Mutating a nanobody against the spore protease YyaC

The target is the spore protease YyaC from Clostridium, or possibly one domain of it: MKCHLSNIKENSEMKDELITYLNNLITEKISIKKYNSITIACIGTDRCTGDSLGPIVGDLLERKKWGNVNIVGSLEYPLHAKNIEERMGCVPDDSLIIGIDACLGDLKSIGCIRIEDKSLHPGAGVNKDLPPVGDISITGIVNLSGCLGFMTLQNTRLYTVIELAKCIANTLSEVIPFVDLNIETEEFMEEIIL

The starting nanobody, numbered sequentially along its chain, is: QVQLVESGGGLVQAGGSLRLSCAASGFTISSSTAAWYRQAPGKEREWVAAINSSGSLIKYADSVKGRFTISRDNAKNTVYLQMNSLKPEDTAVYYCYVPYDDQYWGQGTQVTVSA

Predicted complex (target, then binder):
């Protein structure tokens, strides 16, 4: 699902659609597999404006004190190509992982948030084959895609990135605290039978 | 000045009902999640119920499921907690909580449930 910032800010119905979509994706994941925690993996660095979306989201989320939610990646401790394998290796195997990253897109998509039922493939500005991250992805489209992707990220307006980050953080704040990590009857019954 | 004011507490017999209100001033509550917490004497503050900005998502602590109902009226900038089938174990100070741009807490309202 893709939604522009202007529609989310000005239309409560569009905000609710985004919240409902994210909640439905999480509920579907929980119905298939047992999770004991949620981890929000905020990918990027503050070394260029266009790649700072994840770290800013992480910083905003840490202020909210959600209890049993793990935030990985912030402005102080960025989650980037050099440490992502190590830091994600410390995340429990039974954690539902939501990946946050910036991306580039077409002209009409700039300023949109995209929520998808798939892993992130980290690698903007990195030529390493990194493992995919997360069970759900949330991306902010910060600028136009093209062959000069890294230079485009460097020249991205920080204002655009901050507004996307605020919106992503708010969307997560409206859903994540309400997730009921189930005591799955099916998994419980399997343990008893076996 | 940002403020949350709880009201509707009091003394009630077991099995009775109370309705708590939390009125917000200095900001618009419609943009934020709201929650109720409670603290019994000598105990840690514990979560009771939460409701998102539109009221589309609601969650209760297991100890109050089926007895308490959280709701909101964004036009009145107010959050409610309807408490039915009250038990002595529900005796506590009840606090409103709104994590807007900072952590805002009300001053609390006393609920006392007599046997």
């Amino acid at each position: 699902m893709k939604c522009h910032l202007s529609n989310i800010k000005e239309n409560s119905e569009m905000k609710d659609e985004l919240i409902t979509y994210l909640n439905n994706l999480i509920t579907e994941k929980i119905s298939i597999k047992k999770y004991n925690s949620i981890t929000i993996a905020c990918i990027g660095t503050d070394r260029c404006t266009g790649d700072s979306l994840g770290p800013i989201v992480g910083d905003l989320l840490e202020r909210k004190k959600w209890g049993n939610v793990n935030i990985v990646g912030s402005l102080e401790y960025p989650l980037h190509a050099k440490n992502i394998e190590e830091r994600m290796g410390c995340v429990p195997d039974d954690s539902l992982i939501i990946g946050i990253d910036a991306c580039l897109g077409d002209l009409k998509s700039i300023g949109c948030i995209r929520i998808e039922d798939k892993s992130l493939h980290p690698g903007a500005g990195v030529n390493k084959d990194l493992p995919p991250v997360g069970d759900i992805s949330i991306t902010g489209i910060v600028n136009l895609s093209g062959c000069l992707g890294f230079m485009t990220l460097q020249n991205t307006r920080l204002y655009t990135v901050i507004e996307l980050a605020k919106c992503i953080a708010n969307t997560l704040s409206e859903v994540i605290p309400f997730v009921d990590l189930n005591i799955e009857t099916e998994e419980f019954m399997e343990e008893i039978i076996l | 000045q940002v403020q949350l004011v709880e009201s509707g507490g009091g003394l009630v017999q077991a099995g009775g009902s109370l309705r708590l209100s939390c009125a917000a001033s200095g900001f618009t509550i419609s943009s934020s999640t709201a929650a109720w917490y409670r603290q019994a004497p000598g105990k840690e503050r514990e979560w009771v119920a939460a409701i998102n900005s539109s009221g589309s998502l609601i969650k209760y602590a297991d100890s109050v499921k089926g007895r308490f109902t959280i709701s909101r009226d964004n036009a009145k900038n107010t959050v409610y907690l309807q408490m039915n089938s009250l038990k002595p174990e529900d005796t506590a100070v009840y606090y409103c909580y709104v994590p807007y741009d900072d952590q805002y807490w009300g001053q609390g309202t006393q609920v006392t449930v007599s046997a």

Every structure and binding outcome here comes from computation, and nothing has been measured.

1. Problem: Summarise the predicted binding consequence of glutamate in place of the nanobody's Asp101, in CDR3. Solution: Essentially unaltered binding. Neither residue makes steady contact with the target, so lengthening the acidic side chain has little to change. The starting design remains the current lead.

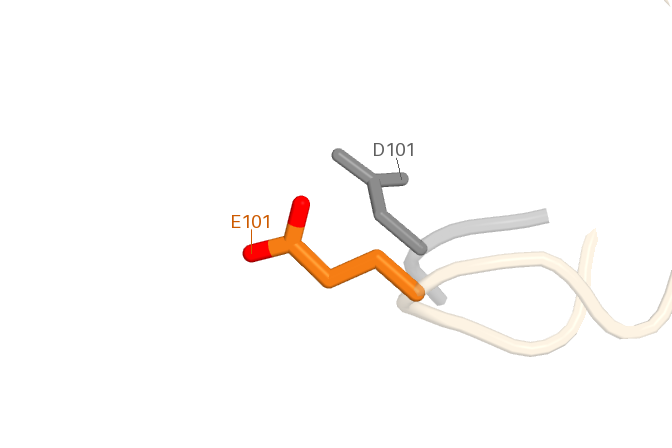
Glutamate in place of Asp101, with the old side chain gray and the new one orange; target residues, blue in these close-ups, are too distant to appear here. Each close-up shows one of several predicted models, with close polar atoms joined by dashes; the discussion ignores those that don't recur across predictions.

2. Problem: Is predicted binding preserved, improved or reduced with arginine in place of Ser53, in CDR2? Solution: Greatly reduced. Ser53 hydrogen-bonds to the target's Glu174 through both backbone and side chain, whereas the candidate has no reliable docked position. Arginine might seem a natural partner for glutamate, but it is probably too long for a spot that suits a small hydroxyl.

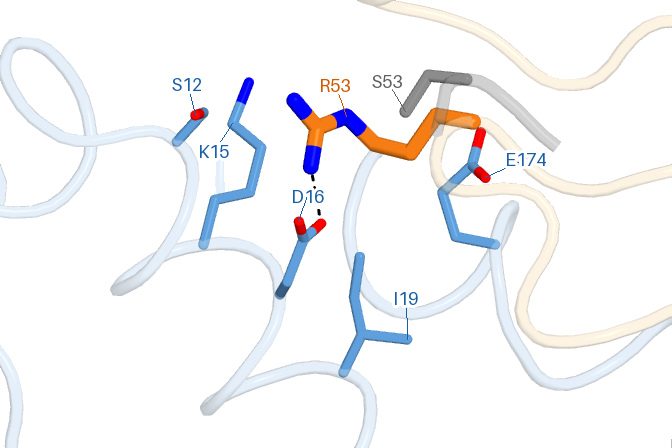
Arginine in place of Ser53, near the target's Lys15, Asp16, Ile19 and Glu174.

3. Problem: What is the expected affinity change with threonine in place of Ser31, in CDR1? Solution: None to speak of. Ser31 only brushes the target's Lys15, Asn170 and Glu174. Thr31 makes a backbone hydrogen bond to Lys15, but this peripheral bond apparently adds little, and the mutation is not kept.

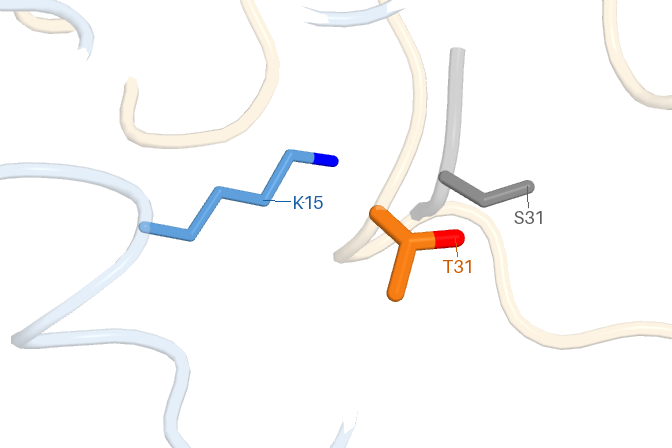
Threonine in place of Ser31, beside the target's Lys15.

4. Problem: True or false: with arginine in place of Ser53 and leucine in place of CDR3's Gln103, the candidate is predicted to bind less tightly than the current lead. Solution: True, and by a wide margin. Gln103 only grazes the target's Arg63, while Ser53 anchors on its Glu174. The complex cannot be modelled with confidence, as with Arg53 alone, so leucine offers no rescue and its own effect is hidden.

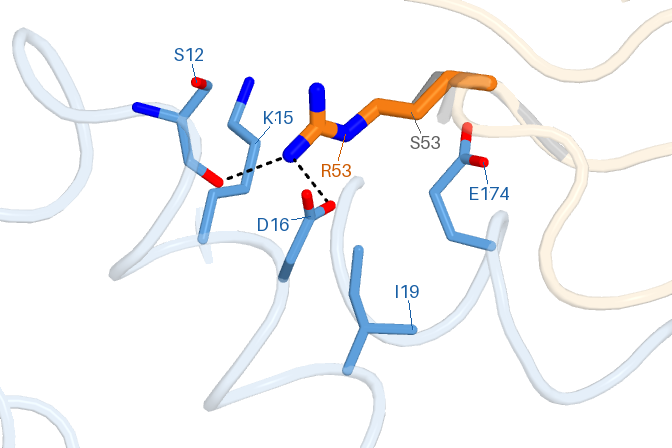
Arginine in place of Ser53, near the target's Lys15, Asp16, Ile19 and Glu174.

5. Problem: Summarise the predicted effect on binding of valine in place of Leu57, in CDR2. Solution: Sharply reduced binding. Leu57 rests against the target's Asn23, Val175 and Phe178, spanning two helices, and no dependable arrangement emerges with valine. Though also hydrophobic, valine is shorter and branches next to the backbone, so it probably cannot reach across this patch.

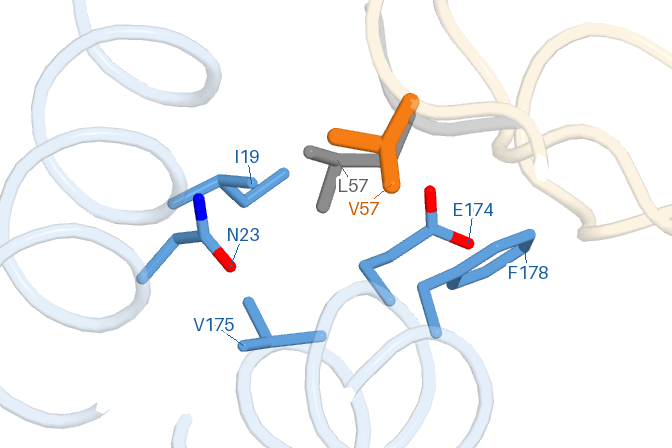
Valine in place of Leu57, overlaid on the earlier pose, with the target's Asn23, Val175 and Phe178.

6. Problem: Do isoleucine in place of Ala50 and arginine in place of Asn52 preserve, improve or reduce predicted binding? Solution: They reduce it severely. Both original CDR2 residues lie against the target's Phe178, and the candidate finds no convincing fit. Two larger side chains may crowd the aromatic ring, though either could be responsible.

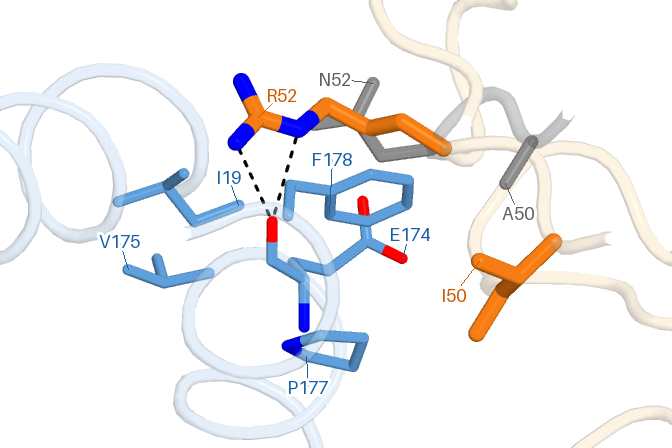
Isoleucine in place of Ala50 and arginine in place of Asn52, near the target's Glu174, Pro177 and Phe178.

7. Problem: What affinity change is expected with phenylalanine in place of Ala50 and tryptophan in place of Ile58, both in CDR2? Solution: A large decrease. Ala50 contacts the target's Phe178 and Ile58 just skims it; with the two aromatics, docking becomes uncertain. Rings can stack on rings only where there is room. Bulk at position 50 is again a suspect, but its effect is not isolated.

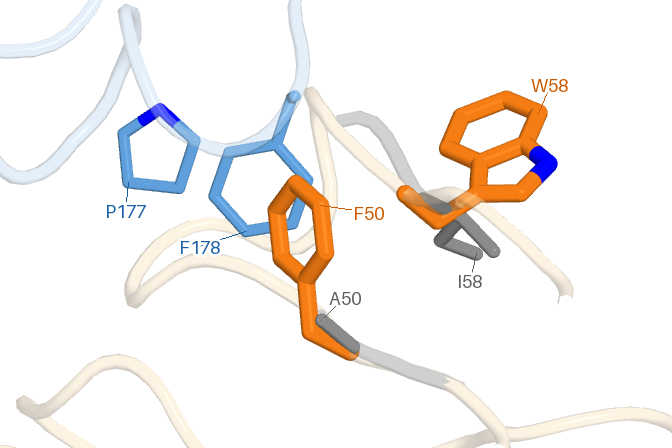
Phenylalanine in place of Ala50 and tryptophan in place of Ile58, overlaid on the earlier pose, with the target's Pro177 and Phe178.

8. Problem: True or false: serine in place of Thr28, in CDR1, gives weaker predicted binding than the current lead. Solution: False; the two are roughly equal. Neither residue has a lasting contact with the target. The modelled nanobody shifts position, which the contacts do not explain, and Thr28 stays.

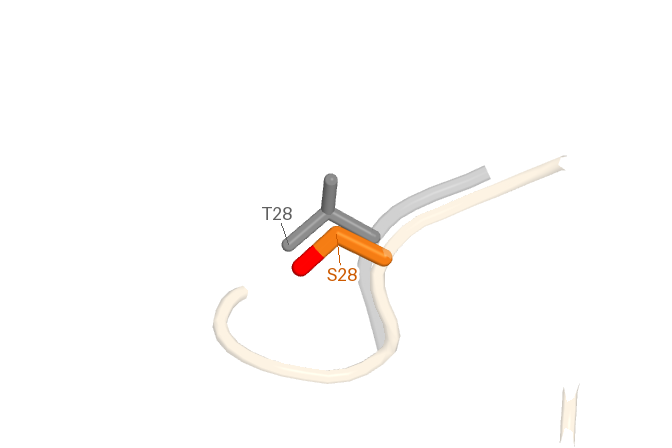
Serine in place of Thr28, with no target residue near enough to show.

9. Problem: Summarise what arginine in place of Ser53 and isoleucine in place of Leu57 do to modelled binding. Solution: They weaken it greatly. The mutations disturb both the hydrogen bonding to the target's Glu174 and the packing on its Asn23, Val175 and Phe178, and no trustworthy complex results. Arg53 is damaging enough alone, so isoleucine cannot be judged.

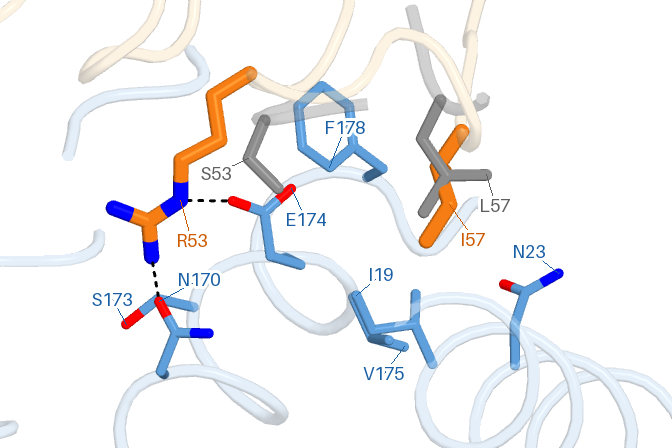
Arginine in place of Ser53 and isoleucine in place of Leu57, near the target's Asn23, Glu174, Val175 and Phe178.

10. Problem: Is predicted binding preserved, improved or reduced with asparagine in place of Ser54, tyrosine in place of Leu57 and tyrosine in place of Ile58? Solution: Preserved. Asn54 keeps serine's hydrogen bond to the target's Asp16. Tyr57 gives up the target's Val175 but lies against Ile19, Asn23 and Phe178, and hydrogen-bonds to Asn23. Tyr58, like isoleucine, hardly meets Phe178, while the nanobody's Asn52 gains contact with the target's Glu174. A large, uncharged ring evidently can serve at position 57 in this company, but with no clear gain the current lead stands.

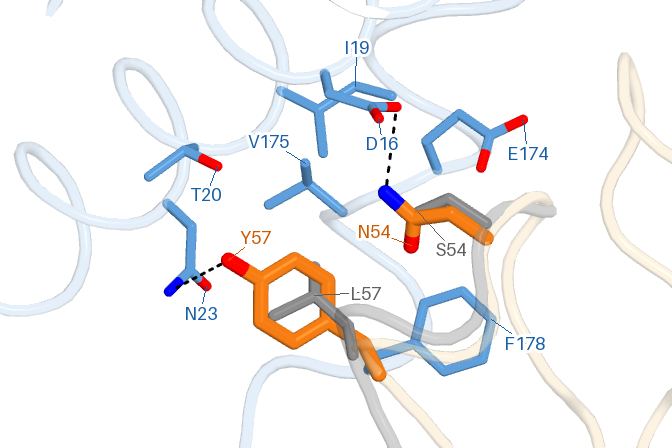
Asparagine in place of Ser54 and tyrosine in place of Leu57, near the target's Asp16, Ile19, Asn23 and Phe178.

11. Problem: What is the expected affinity change with glutamate in place of CDR1's Thr33 and aspartate in place of Asn52? Solution: A steep decrease. Thr33 hydrogen-bonds to the target's Glu174, and both original residues touch its Phe178. The candidate has no well-defined placement, plausibly because two new negative charges face an acidic residue and a nonpolar ring. Their separate effects are unknown.

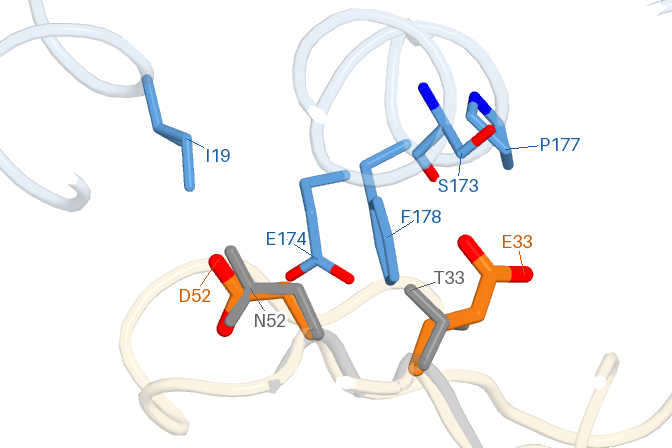
Glutamate in place of Thr33 and aspartate in place of Asn52, overlaid on the earlier pose, with the target's Glu174 and Phe178.

12. Problem: True or false: with valine in place of CDR2's Ile51 and lysine in place of Leu57, expected binding is weaker than the current lead's. Solution: True, much weaker. Ile51 scarcely reaches the target's Phe178, whereas Leu57 covers it along with Val175 and Asn23. The candidate does not dock reliably. A charge on that largely nonpolar patch is the likelier cause, although valine may contribute.

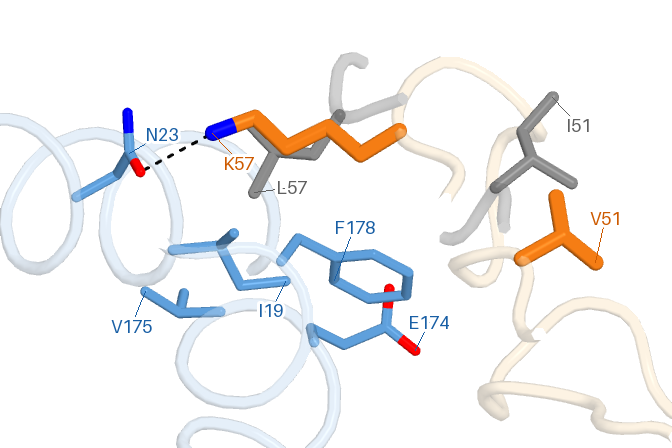
Valine in place of Ile51 and lysine in place of Leu57, near the target's Asn23, Val175 and Phe178.

13. Problem: Summarise the predicted binding consequence of arginine in place of Leu57. Solution: Greatly reduced binding. Leucine's contacts with the target's Asn23, Val175 and Phe178 give way to an uncertain complex, this time from one mutation. Since tyrosine is tolerated in candidate 10, charge seems a better explanation than size.

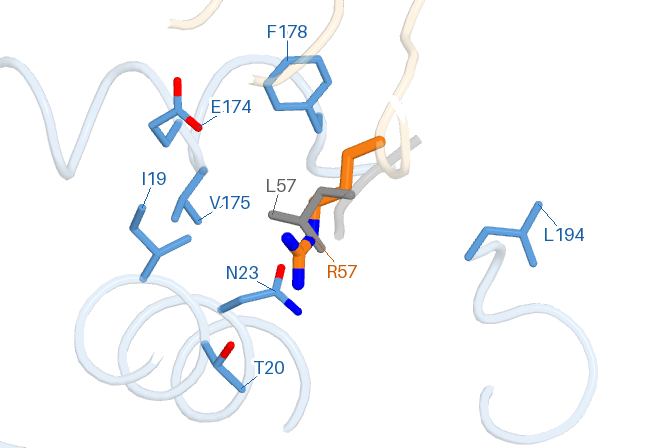
Arginine in place of Leu57, near the target's Ile19, Asn23, Val175 and Phe178.

14. Problem: Is predicted binding preserved, improved or reduced with arginine in place of CDR2's Lys59 and aspartate in place of CDR3's Pro99? Solution: Improved. Lys59 lies on the target's Phe178 and hydrogen-bonds to the backbone of Val179. Arginine, with more hydrogen-bond donors, keeps both contacts, adds a bond to the target's Pro177 backbone and forms a salt bridge with its Asp180. Pro99 only grazes the target's Lys64, whereas Asp99 settles against it in a salt bridge. Both mutations complement nearby charges, so either or both may help. This candidate becomes the current lead.

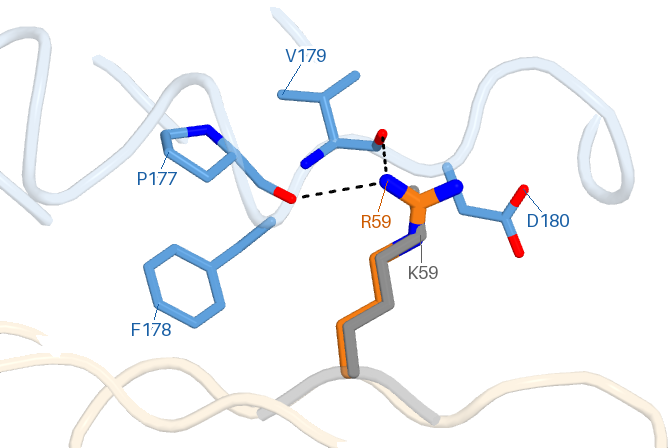
Arginine in place of Lys59, with the target's Pro177, Phe178, Val179 and Asp180.

15. Problem: What affinity change is expected with glycine in place of Ala50? Solution: An increase. Alanine presses on the target's Phe178, while glycine hardly touches it. Less contact does not obviously explain a gain, but removing the methyl group may let the ring settle among its other partners. That fits the poor predictions for both candidates with larger residues here. Gly50 joins Arg59 and Asp99 in the current lead.

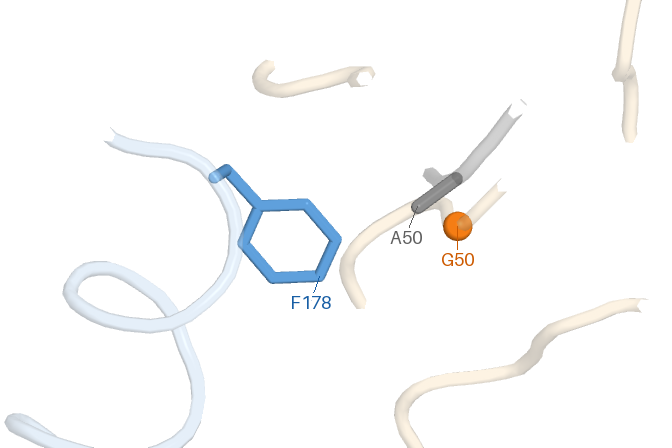
Glycine in place of Ala50, beside the target's Phe178.

16. Problem: True or false: leucine in place of Asn52, arginine in place of Ser53 and methionine in place of Arg59 give weaker predicted binding than the current lead. Solution: True, far weaker. Asn52 by now hydrogen-bonds to the target's Glu174 backbone, and Arg59 to the backbones of its Pro177 and Val179. Leucine and methionine side chains cannot make those bonds, and no credible docking remains. Arg53, already harmful alone, could nevertheless account for the whole loss.

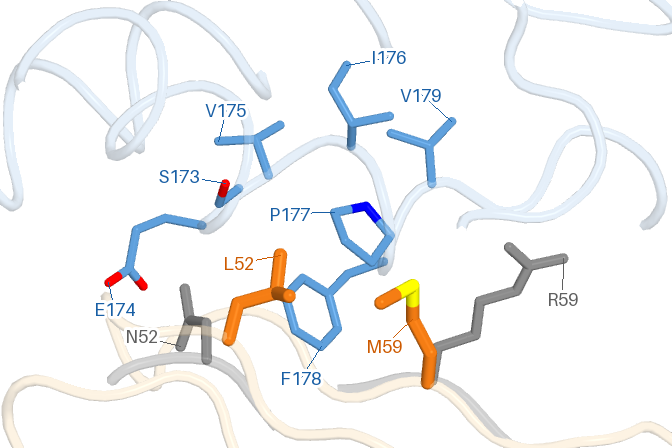
Leucine in place of Asn52 and methionine in place of Arg59, overlaid on the earlier pose, with the target's Glu174, Pro177, Phe178 and Val179.

17. Problem: Summarise the predicted effect on binding of phenylalanine in place of Ile29, alanine in place of Tyr100 and aspartate in place of Gln103. Solution: Enhanced binding. Position 29, in CDR1, has no steady target contact before or after. In CDR3, Ala100 lightly touches the target's Lys64, where tyrosine had no stable contact. Asp103 loses the hydrogen bond that Gln103 had come to make with the target's Arg63 backbone and only brushes that loop's Arg63 and Lys65. Meanwhile the nanobody's Asp101 gains a backbone hydrogen bond to Arg63, and its framework Asp62 comes near the like-charged Asp180 of the target. A more acidic CDR3 may suit the basic loop, but no single mutation can be credited. All three enter the current lead.

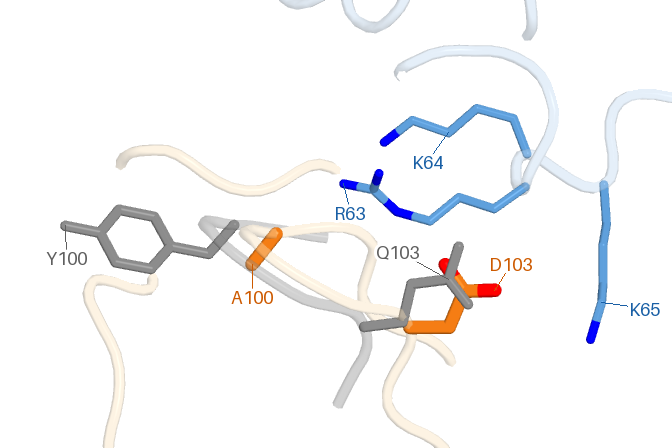
Alanine in place of Tyr100 and aspartate in place of Gln103, near the target's Arg63, Lys64 and Lys65.

18. Problem: Is predicted binding preserved, improved or reduced with arginine in place of Asn52, tryptophan in place of Arg59 and tryptophan in place of Asp99? Solution: Drastically reduced. The original residues hydrogen-bond to the target's backbone at Glu174, Pro177 and Val179 and form the salt bridge to its Lys64. With bulky replacements, the nanobody cannot be placed with any certainty. Lost polar pairings and crowding are both plausible causes, and the mutations are not adopted.

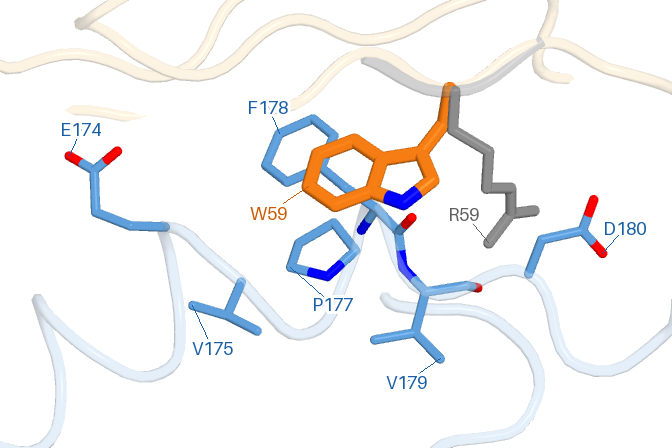
Tryptophan in place of Arg59, overlaid on the earlier pose, with the target's Pro177, Phe178, Val179 and Asp180.

The best design overall is candidate 17, carrying Phe29, Gly50, Arg59, Asp99, Ala100 and Asp103. It has a confidently modelled interface and is predicted to bind far better than the start. Its sequence is: QVQLVESGGGLVQAGGSLRLSCAASGFTFSSSTAAWYRQAPGKEREWVAGINSSGSLIRYADSVKGRFTISRDNAKNTVYLQMNSLKPEDTAVYYCYVDADDDYWGQGTQVTVSA

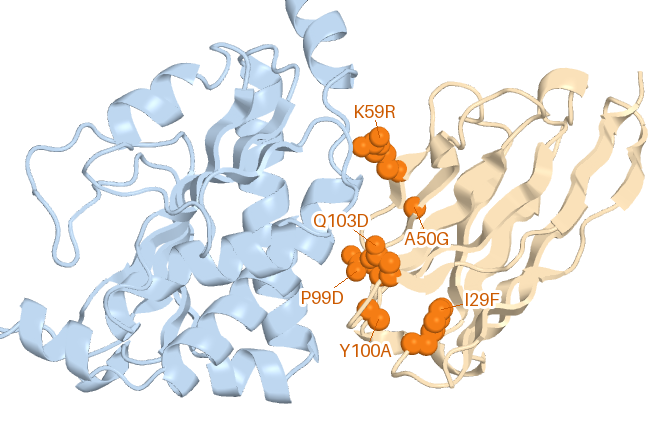
The final complex, with the target pale blue, the nanobody pale orange and the side chains that differ from the start as orange spheres.

What, then, does this target want? The predictions favor a close fit around its Glu174 and Phe178. The nanobody's Thr33 and Asn52 rest against both, and Asn52 and the small Ser53 hydrogen-bond to Glu174. Position 50 does best as glycine. Position 57 needs an uncharged side chain long enough to cover the target's Asn23 and Phe178, such as leucine or perhaps tyrosine.

Around that core, the predictions favor complementary polar groups. Arg59 bonds to the target's Pro177 and Val179 backbones, while in the final model the salt bridge to the target's Asp180 comes from the nanobody's framework Lys65. In CDR3, Asp99 pairs with the target's Lys64, and Asp101 makes a backbone hydrogen bond to its Arg63.

The clearest things to avoid are arginine at position 53 and valine or arginine at 57. Bulk at 50, 52 or 59 and acidic residues at 33 and 52 also look unfavorable, though that evidence comes only from combined mutations.